# Tuning a helical minibinder against a Streptomyces STAS domain

The target is a STAS domain-containing protein from Streptomyces. Its site is a mostly helical surface with adjoining loops, mixing hydrophobic and charged side chains.

Target sequence: MKDDRQSRPTDIPPGMTVLRLRGDLDFEDATSMAEAVRGALGENPSVLAVDVSSVTFADSSMLRVLVETQQHMEDRAGVMVLVGPITPPMRRLLEITATDQLFTIAEDMSQATTVRWPRGAPEDQHRER

Starting 74-residue binder: MTEEERRKRRIKKILLFAALLLIELIRRRRRRGMRRAERRAERLYRYLEDTPPDEIDYDEVIERIREIIREIIR

Folding the sequences together gives this model.
């Protein structure tokens, strides 16, 4: 009855690349993560969806890779979207560093694939200052 | 060393890393008007470096990080 393939990446919009991360992501795994990110960026996506819903450990090395990846997407006028549900260790890392506001976050993959994400900025194209 | 002291040392290391990351991010952007954000991030780094974990005002640090990030993503 359950159809895992139906509720997963089979409905990926054009221009979106999905990168799934899972397990313990620590300093030793940061190089592998960076390589996976580089491969995903090579597809020239306008939206890079990074699925963190299965991450069981996260540290500062992961945060660095995510921030660098987001900067790269912004440089090409795209967007990086972190796809939840955000796990407790990931949430703790983002809260401790106050970097949650740096990222565009989707509640789950369904939202990530159905919402039109704004380019270049998380949510607000108009700046007042 | 107590568990609380150990935790605060770990949190301070994470915050130091976050401050360095902000400095790097600001420098990569190279936009006009980023010098203020850079100086604020550098002052934050120095404050964290020079302040023992038990004396750090964590709420204030979080607020300063938020302000710097808002300037970066503006």
């Amino acid at each position: 009855m359950k159809d895992d393939r139906q509720s997963r990446p089979t409905d990926i919009p054009p221009g979106m690349t999905v990168l799934r991360l899972r397990g313990d992501l620590d300093f030793e795994d940061a190089t592998s993560m960076a390589e996976a990110v580089r491969g995903a960026l090579g597809e020239n996506p306008s939206v890079l969806a990074v699925d963190v819903s299965s991450v069981t450990f996260a540290d500062s090395s992961m945060l660095r890779v995510l921030v660098e990846t987001q900067q790269h997407m912004e440089d090409r006028a795209g967007v990086m979207v972190l796809v939840g549900p955000i796990t407790p260790p990931m949430r703790r890392l983002l809260e401790i560093t106050a970097t949650d506001q740096l990222f565009t976050i989707a509640e789950d993959m369904s939202q990530a694939t159905t919402v039109r994400w704004p380019r270049g900025a998380p949510e607000d194209q108009h700046r007042e200052r | 060393m107590t568990e609380e002291e150990r935790r605060k040392r770990r949190i301070k290391k994470i915050l130091l890393f976050a401050a360095l990351l902000l400095i790097e991010l600001i420098r990569r952007r190279r936009r006009r008007g980023m010098r203020r954000a850079e100086r604020r991030a550098e002052r934050l780094y120095r404050y964290l470096e020079d302040t023992p974990p038990d004396e750090i005002d964590y709420d204030e640090v979080i607020e300063r990080i938020r302000e710097i990030i808002r300037e970066i993503i503006r």

All structures and binding effects here were predicted by computer, and none was measured.

Initially, the binder's first helix lay across target S60, L63, R64, V67, Q71, I96 and T97, while its third met the target's T97 to L102 stretch. Each candidate was built from the reference, meaning the best design so far, and compared with it. Changes always refer to binder residues.

## The surface around target R64 and I96

With L21->K + R66->K, the binder was predicted to rank far below the starting reference. L21, in the first helix, had rested against target L63 and R64, and R66, in the third, against target Q101. The candidate had no reliable docking position, though a lysine between a leucine and an arginine would plausibly be unwelcome.

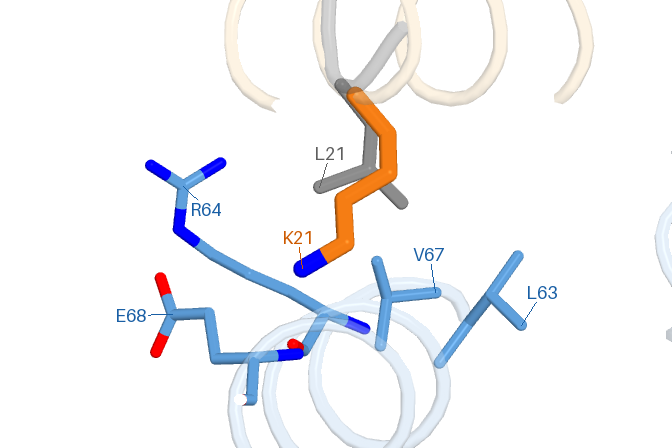
L21->K overlaid on the earlier pose near target L63, R64, V67 and E68, with the old side chain gray, the new one orange and target residues blue. In every panel, a dashed line is a polar contact in that particular model; the text counts only contacts that most of the models share.

When F17->E + I62->T was introduced, the predicted verdict was a large improvement. F17 had leaned on target S60 and R64, whereas glutamate kept the S60 contact and formed a salt bridge with R64. In the third helix, I62 had touched target A98, while threonine lay against target I96 and hydrogen-bonded to its backbone. Either new polar interaction could account for the gain. This became the reference.

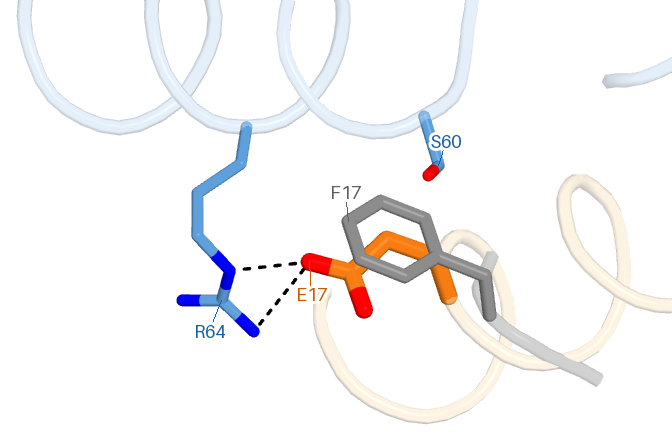
F17->E beside target S60 and R64.

The I14->S + E17->M + P53->A + I73->K variant reduced predicted binding. I14 had fitted against target D59, L93 and I96, but the small serine only grazed the surface, and methionine gave up the bridge to target R64. Those losses probably outweighed a new hydrogen bond from K73 to the target Q101 backbone. Loop position 53 stayed out of the interface.

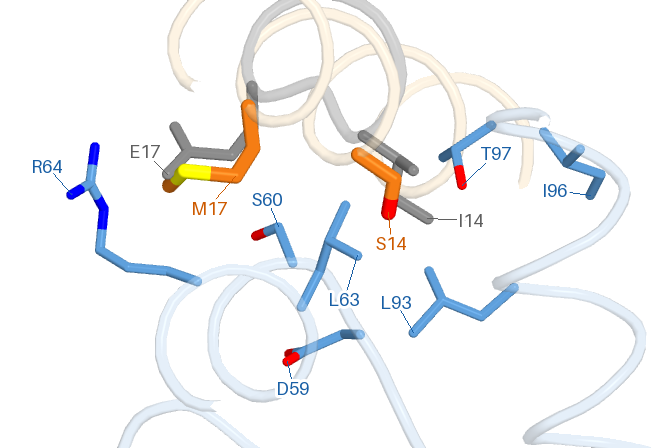
I14->S and E17->M near target S60, R64, L93 and I96.

R7->V + R28->I + T62->R + R70->L weakened modelled binding. I28 still touched target Q71 but could not keep arginine's salt bridge with target D75. R62 lay against target I96 and A98 without threonine's backbone hydrogen bond. Removing R7 from beside the like-charged target R92 evidently did not compensate, and position 70 remained marginal.

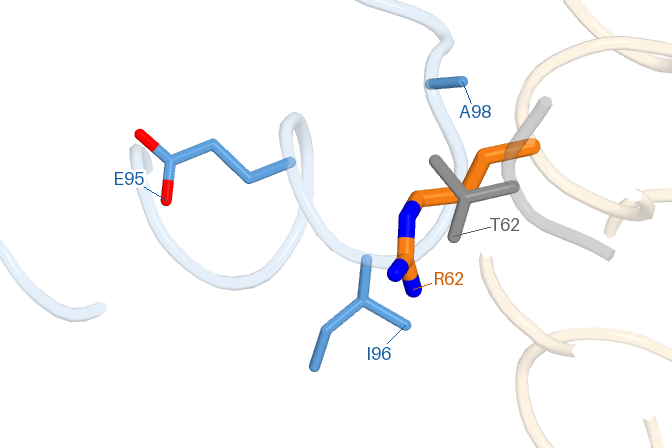
T62->R near target E95, I96 and A98.

## Where both helices meet the target

Carrying R7->Y + E17->T + T62->D + I69->V, the binder ranked far below the reference in predicted binding. Both E17 and E24 lost their bridges to target R64, and D62 lost the hydrogen bond to target I96. I69 had spanned target T99, Q101 and L102, but the shorter valine reached only L102. Y7 merely brushed target I96, so several anchors went with little in return.

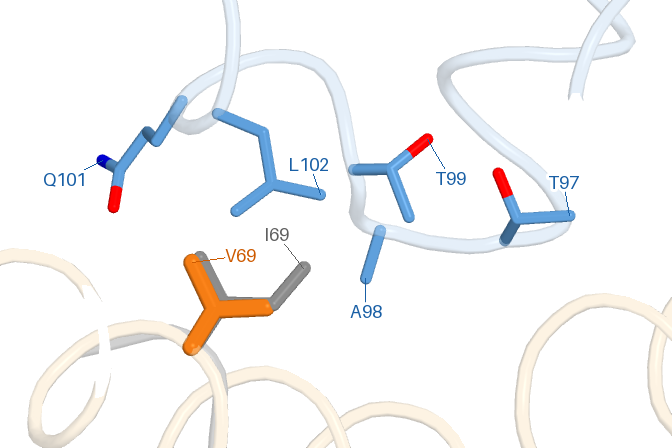
I69->V beside target T99, Q101 and L102.

For L20->F + L21->Y + E24->M + I69->M, the computed verdict was severe impairment. L21 had sat against target L63, R64 and V67. Tyrosine met V67, Q71 and L102 instead, suggesting that the ring did not fit leucine's place. F20 and M24 had no lasting contacts, and M69 retained only target L102.

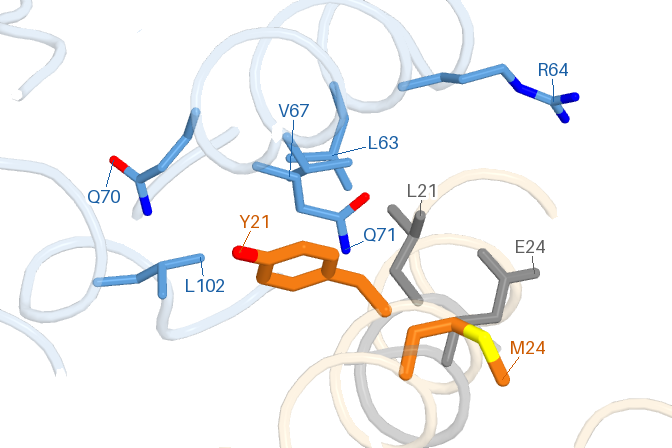
L21->Y and E24->M near target L63, R64, V67, Q71 and L102.

What R10->Y + L15->Q + I65->L + I73->L did to predicted binding was improve it. R10 had hardly reached target F57, whereas tyrosine lay against target F57 and D59 and hydrogen-bonded to the A58 backbone. Q15 replaced a glancing contact with a hydrogen bond to the target I96 backbone. L65 kept target T97 but let go of A98, and L73 settled against target Q101. The added loop contacts are an appealing explanation, though no change was isolated. All four were carried into the new reference.

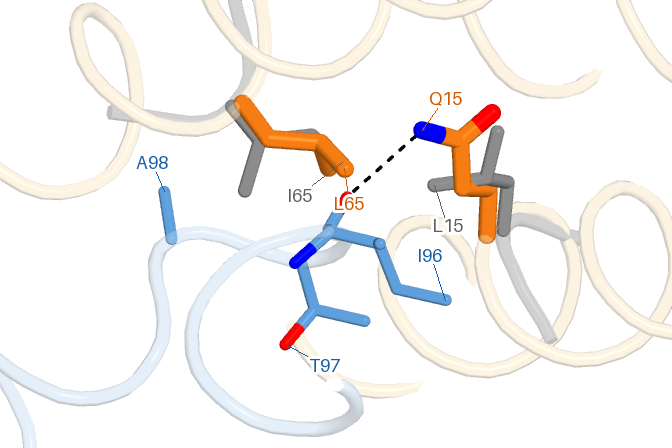
I65->L and L15->Q near target I96, T97 and A98.

A18->D + L21->E + R66->K + R70->K greatly weakened predicted binding, and no dependable pose emerged. A18 had nestled against target T97, and L21 against target L63, R64 and V67. Burying two carboxylates there would probably cost more than the conservative lysine changes in the third helix.

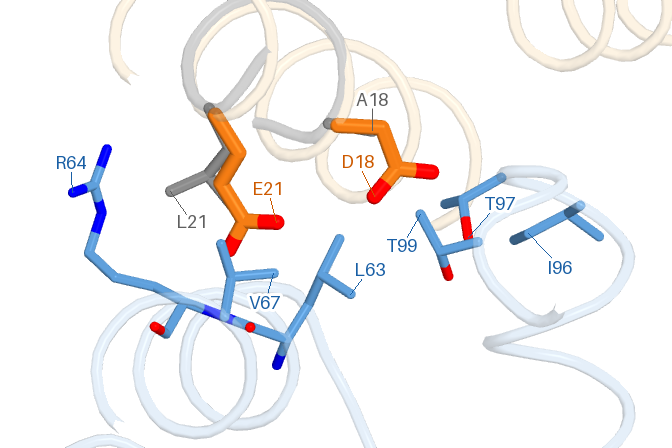
L21->E and A18->D overlaid on the earlier pose near target L63, R64, V67 and T97.

## The first helix around target S60

With R9->A + K13->D, the binder was expected to rank alongside the reference, which was retained. Position 9 had no lasting target contact either way. D13 turned a faint contact with target S60 into a hydrogen bond, but such a bond at the rim may offer little over bonding to water.

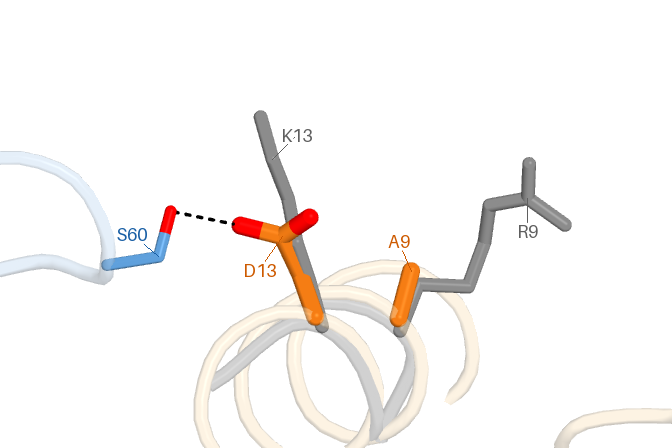
K13->D and R9->A, with target S60.

Once E17->R + A18->Y + L21->E + E24->A went in, the predicted result was major impairment. The binder shifted, perhaps to accommodate tyrosine where alanine had met target T97. E21 now bridged to target R64, but the bridges from positions 17 and 24 vanished, as did Y10's hold on target A58 and D59. The new contacts apparently could not replace the original fit.

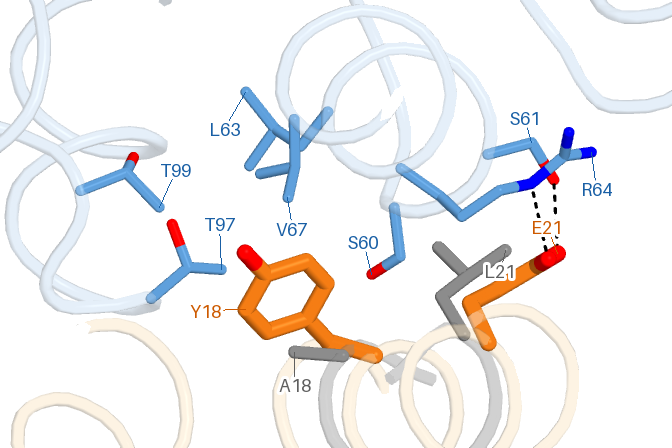
L21->E and A18->Y, with the old binder overlaid on the new pose, near target S60, L63, R64 and T97.

The effect of I14->V + L65->F on computed binding was to reduce it. Valine kept target L93 and I96 but no longer reached D59 and S60, and neighbouring Y10 lost D59 too. F65 touched target T97 just as leucine had. The missing methylene at 14 is the more visible explanation, although the ring at 65 may have contributed.

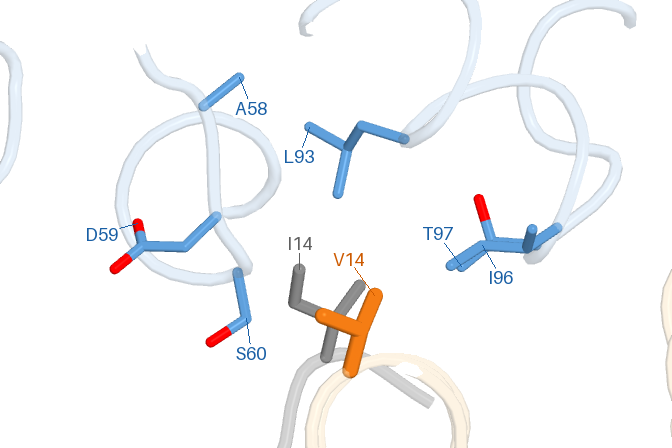
I14->V among target D59, S60, L93 and I96.

Q15->N + E24->Q left predicted binding about as it was, and the reference stayed. The shorter N15 lost the hydrogen bond to target I96. Q24 gave up the bridge to target R64 but also removed a negative charge near target E68, so those effects may have cancelled. Neither lost bond looked indispensable.

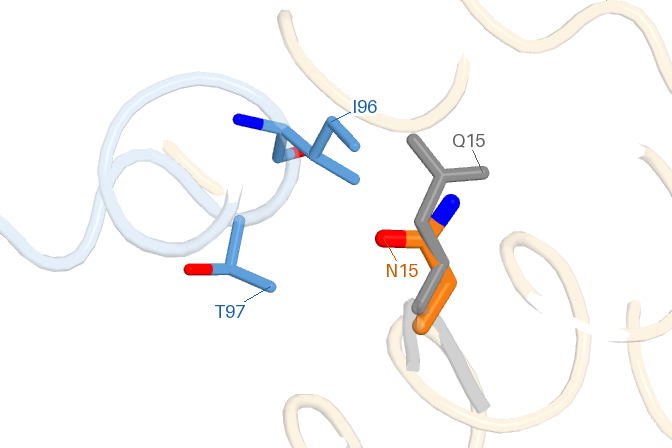
Q15->N beside target I96 and T97.

With K13->R + I14->E + R28->N + L65->D, the binder fell below the reference in the predicted ranking. E14 gained hydrogen bonds to target S60, but put a charge beside target D59 and against hydrophobic L93 and I96. N28 lost target Q71 and D75, D65 only skimmed target T97 and its neighbours, and R13 had no lasting contact. Misplaced charge and lost contacts probably both counted.

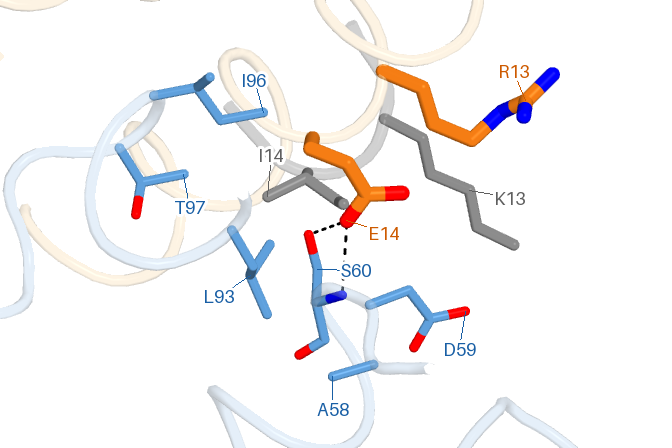
I14->E and K13->R, with target D59, S60, L93 and I96.

## The middle of the first helix and its flanks

On introducing A18->P + L25->Q, the modelled verdict was a steep decline in binding. P18 kept target T97 and added L63, while Q25 still met target Q71, so the local contacts do not explain it. Proline disrupts helical hydrogen bonding, and distortion could be why Y10 and I14 lost target D59 and I11 lost target I96.

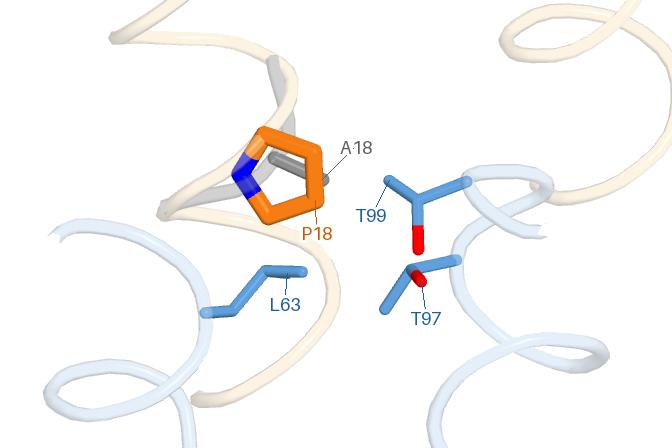
A18->P near target L63, T97 and T99.

The I14->V + E17->N + L20->V + L22->Q variant sharply reduced predicted binding and could not be placed reliably. It shortened I14, which had touched target D59, S60, L93 and I96, and removed the charge pairing with target R64. L20 and L22 had been peripheral, but valine and asparagine are also poor helix formers, which may have added to the damage.

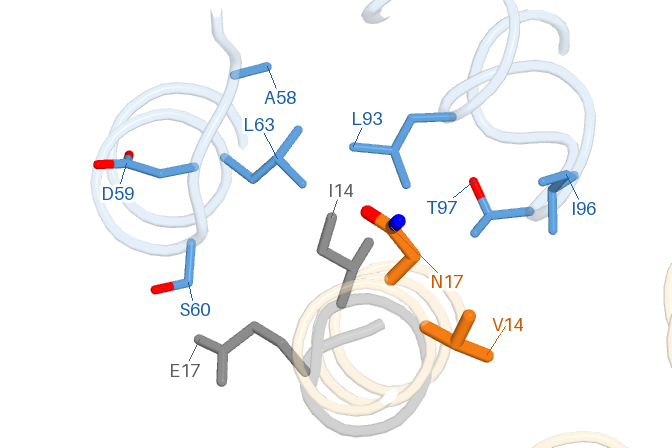
I14->V and E17->N near target D59, S60, L93 and I96.

Y10->H + E17->T + R29->H + L65->E substantially weakened computed binding. H10 only grazed target D59, losing tyrosine's contacts with F57 and A58. T17 kept target S60 but not R64, and H29 lost the salt bridge to target E74. E65 still touched target T97, so the likelier cause was loosening along the whole first helix.

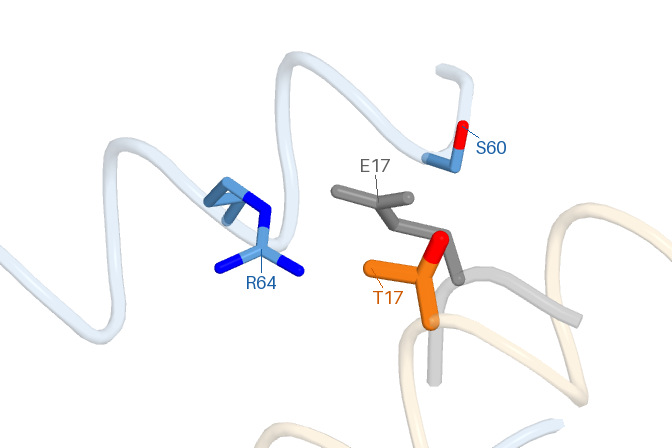
E17->T beside target S60 and R64.

With E17->R + L21->M + L25->S + L65->R, the binder was predicted to rank far below the reference. No trustworthy pose was found, leaving the cause uncertain. Arginine at 17 would face target R64 with a like charge, while the other changes replaced the leucines that had met target L63, Q71 and T97.

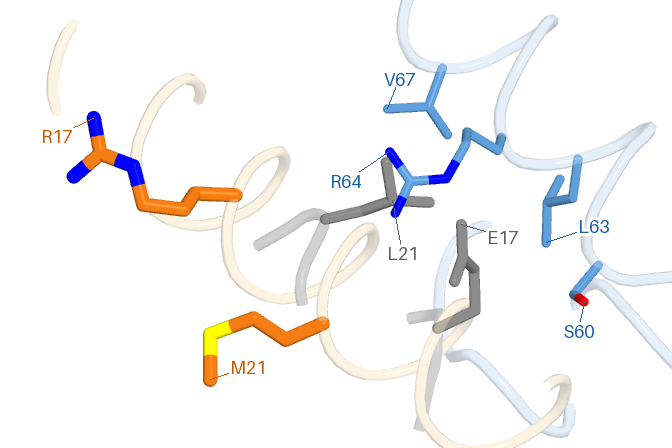
L21->M and E17->R near target S60, L63, R64 and V67.

For K13->R + L20->K, the predicted verdict was essentially no change, so the reference stood. Position 13 still only brushed target S60. K20 brought a positive charge near target R64, which leucine had scarcely touched, but a flexible lysine at the edge can probably turn toward solvent.

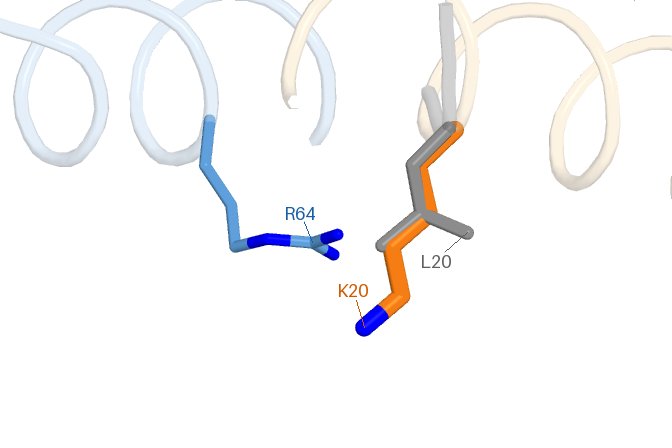
L20->K beside target R64.

What K13->V + L21->F + E24->D + L73->V did to predicted binding was reduce it. Much like tyrosine, F21 met target V67 and L102 rather than L63 and R64. The shorter D24 lost the bridge to target R64, V73 loosened the contact with target Q101, and position 13 remained marginal. A poor aromatic fit at 21 was again a plausible contributor.

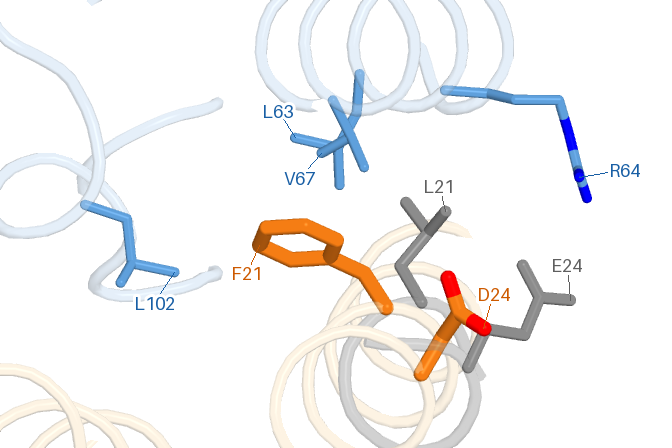
L21->F and E24->D near target L63, R64, V67 and L102.

## What this target wants from a binder

The best design combined F17->E + I62->T with R10->Y + L15->Q + I65->L + I73->L. Its predicted binding ranked far above the starting design's, with a confidently modelled interface.

Final sequence: MTEEERRKRYIKKIQLEAALLLIELIRRRRRRGMRRAERRAERLYRYLEDTPPDEIDYDEVTERLREIIREILR

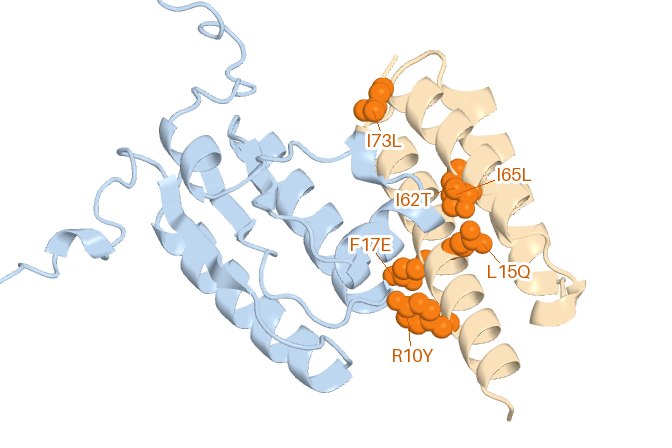
The final complex, with the target pale blue, the binder pale orange and side chains that differ from the start as orange spheres.

The predictions favor an aliphatic core on the binder: I14 against target L93 and I96, a small A18 against target T97, and L21 against target L63, R64 and V67. In the third helix, they favor L65 on target T97 and I69 across target A98, T99, Q101 and L102.

Around that core, they favor an acid at binder position 17 for target R64, a tyrosine at 10 for the target's F57 to D59 loop, and a threonine at 62 for the target I96 backbone. Binder R28 and R29 complemented target D75 and E74. Binder positions 9, 13 and 20 tolerated the charge changes tried in neutral candidates, and 15 and 24 accepted conservative amides.

The predictions argue against charges at binder positions 14, 18, 21 or 65, rings at 18 or 21, proline at 18, shorter side chains at 14 or 69, and losing the acid at 17. Every candidate combined changes, so these preferences are inferences from patterns rather than isolated effects.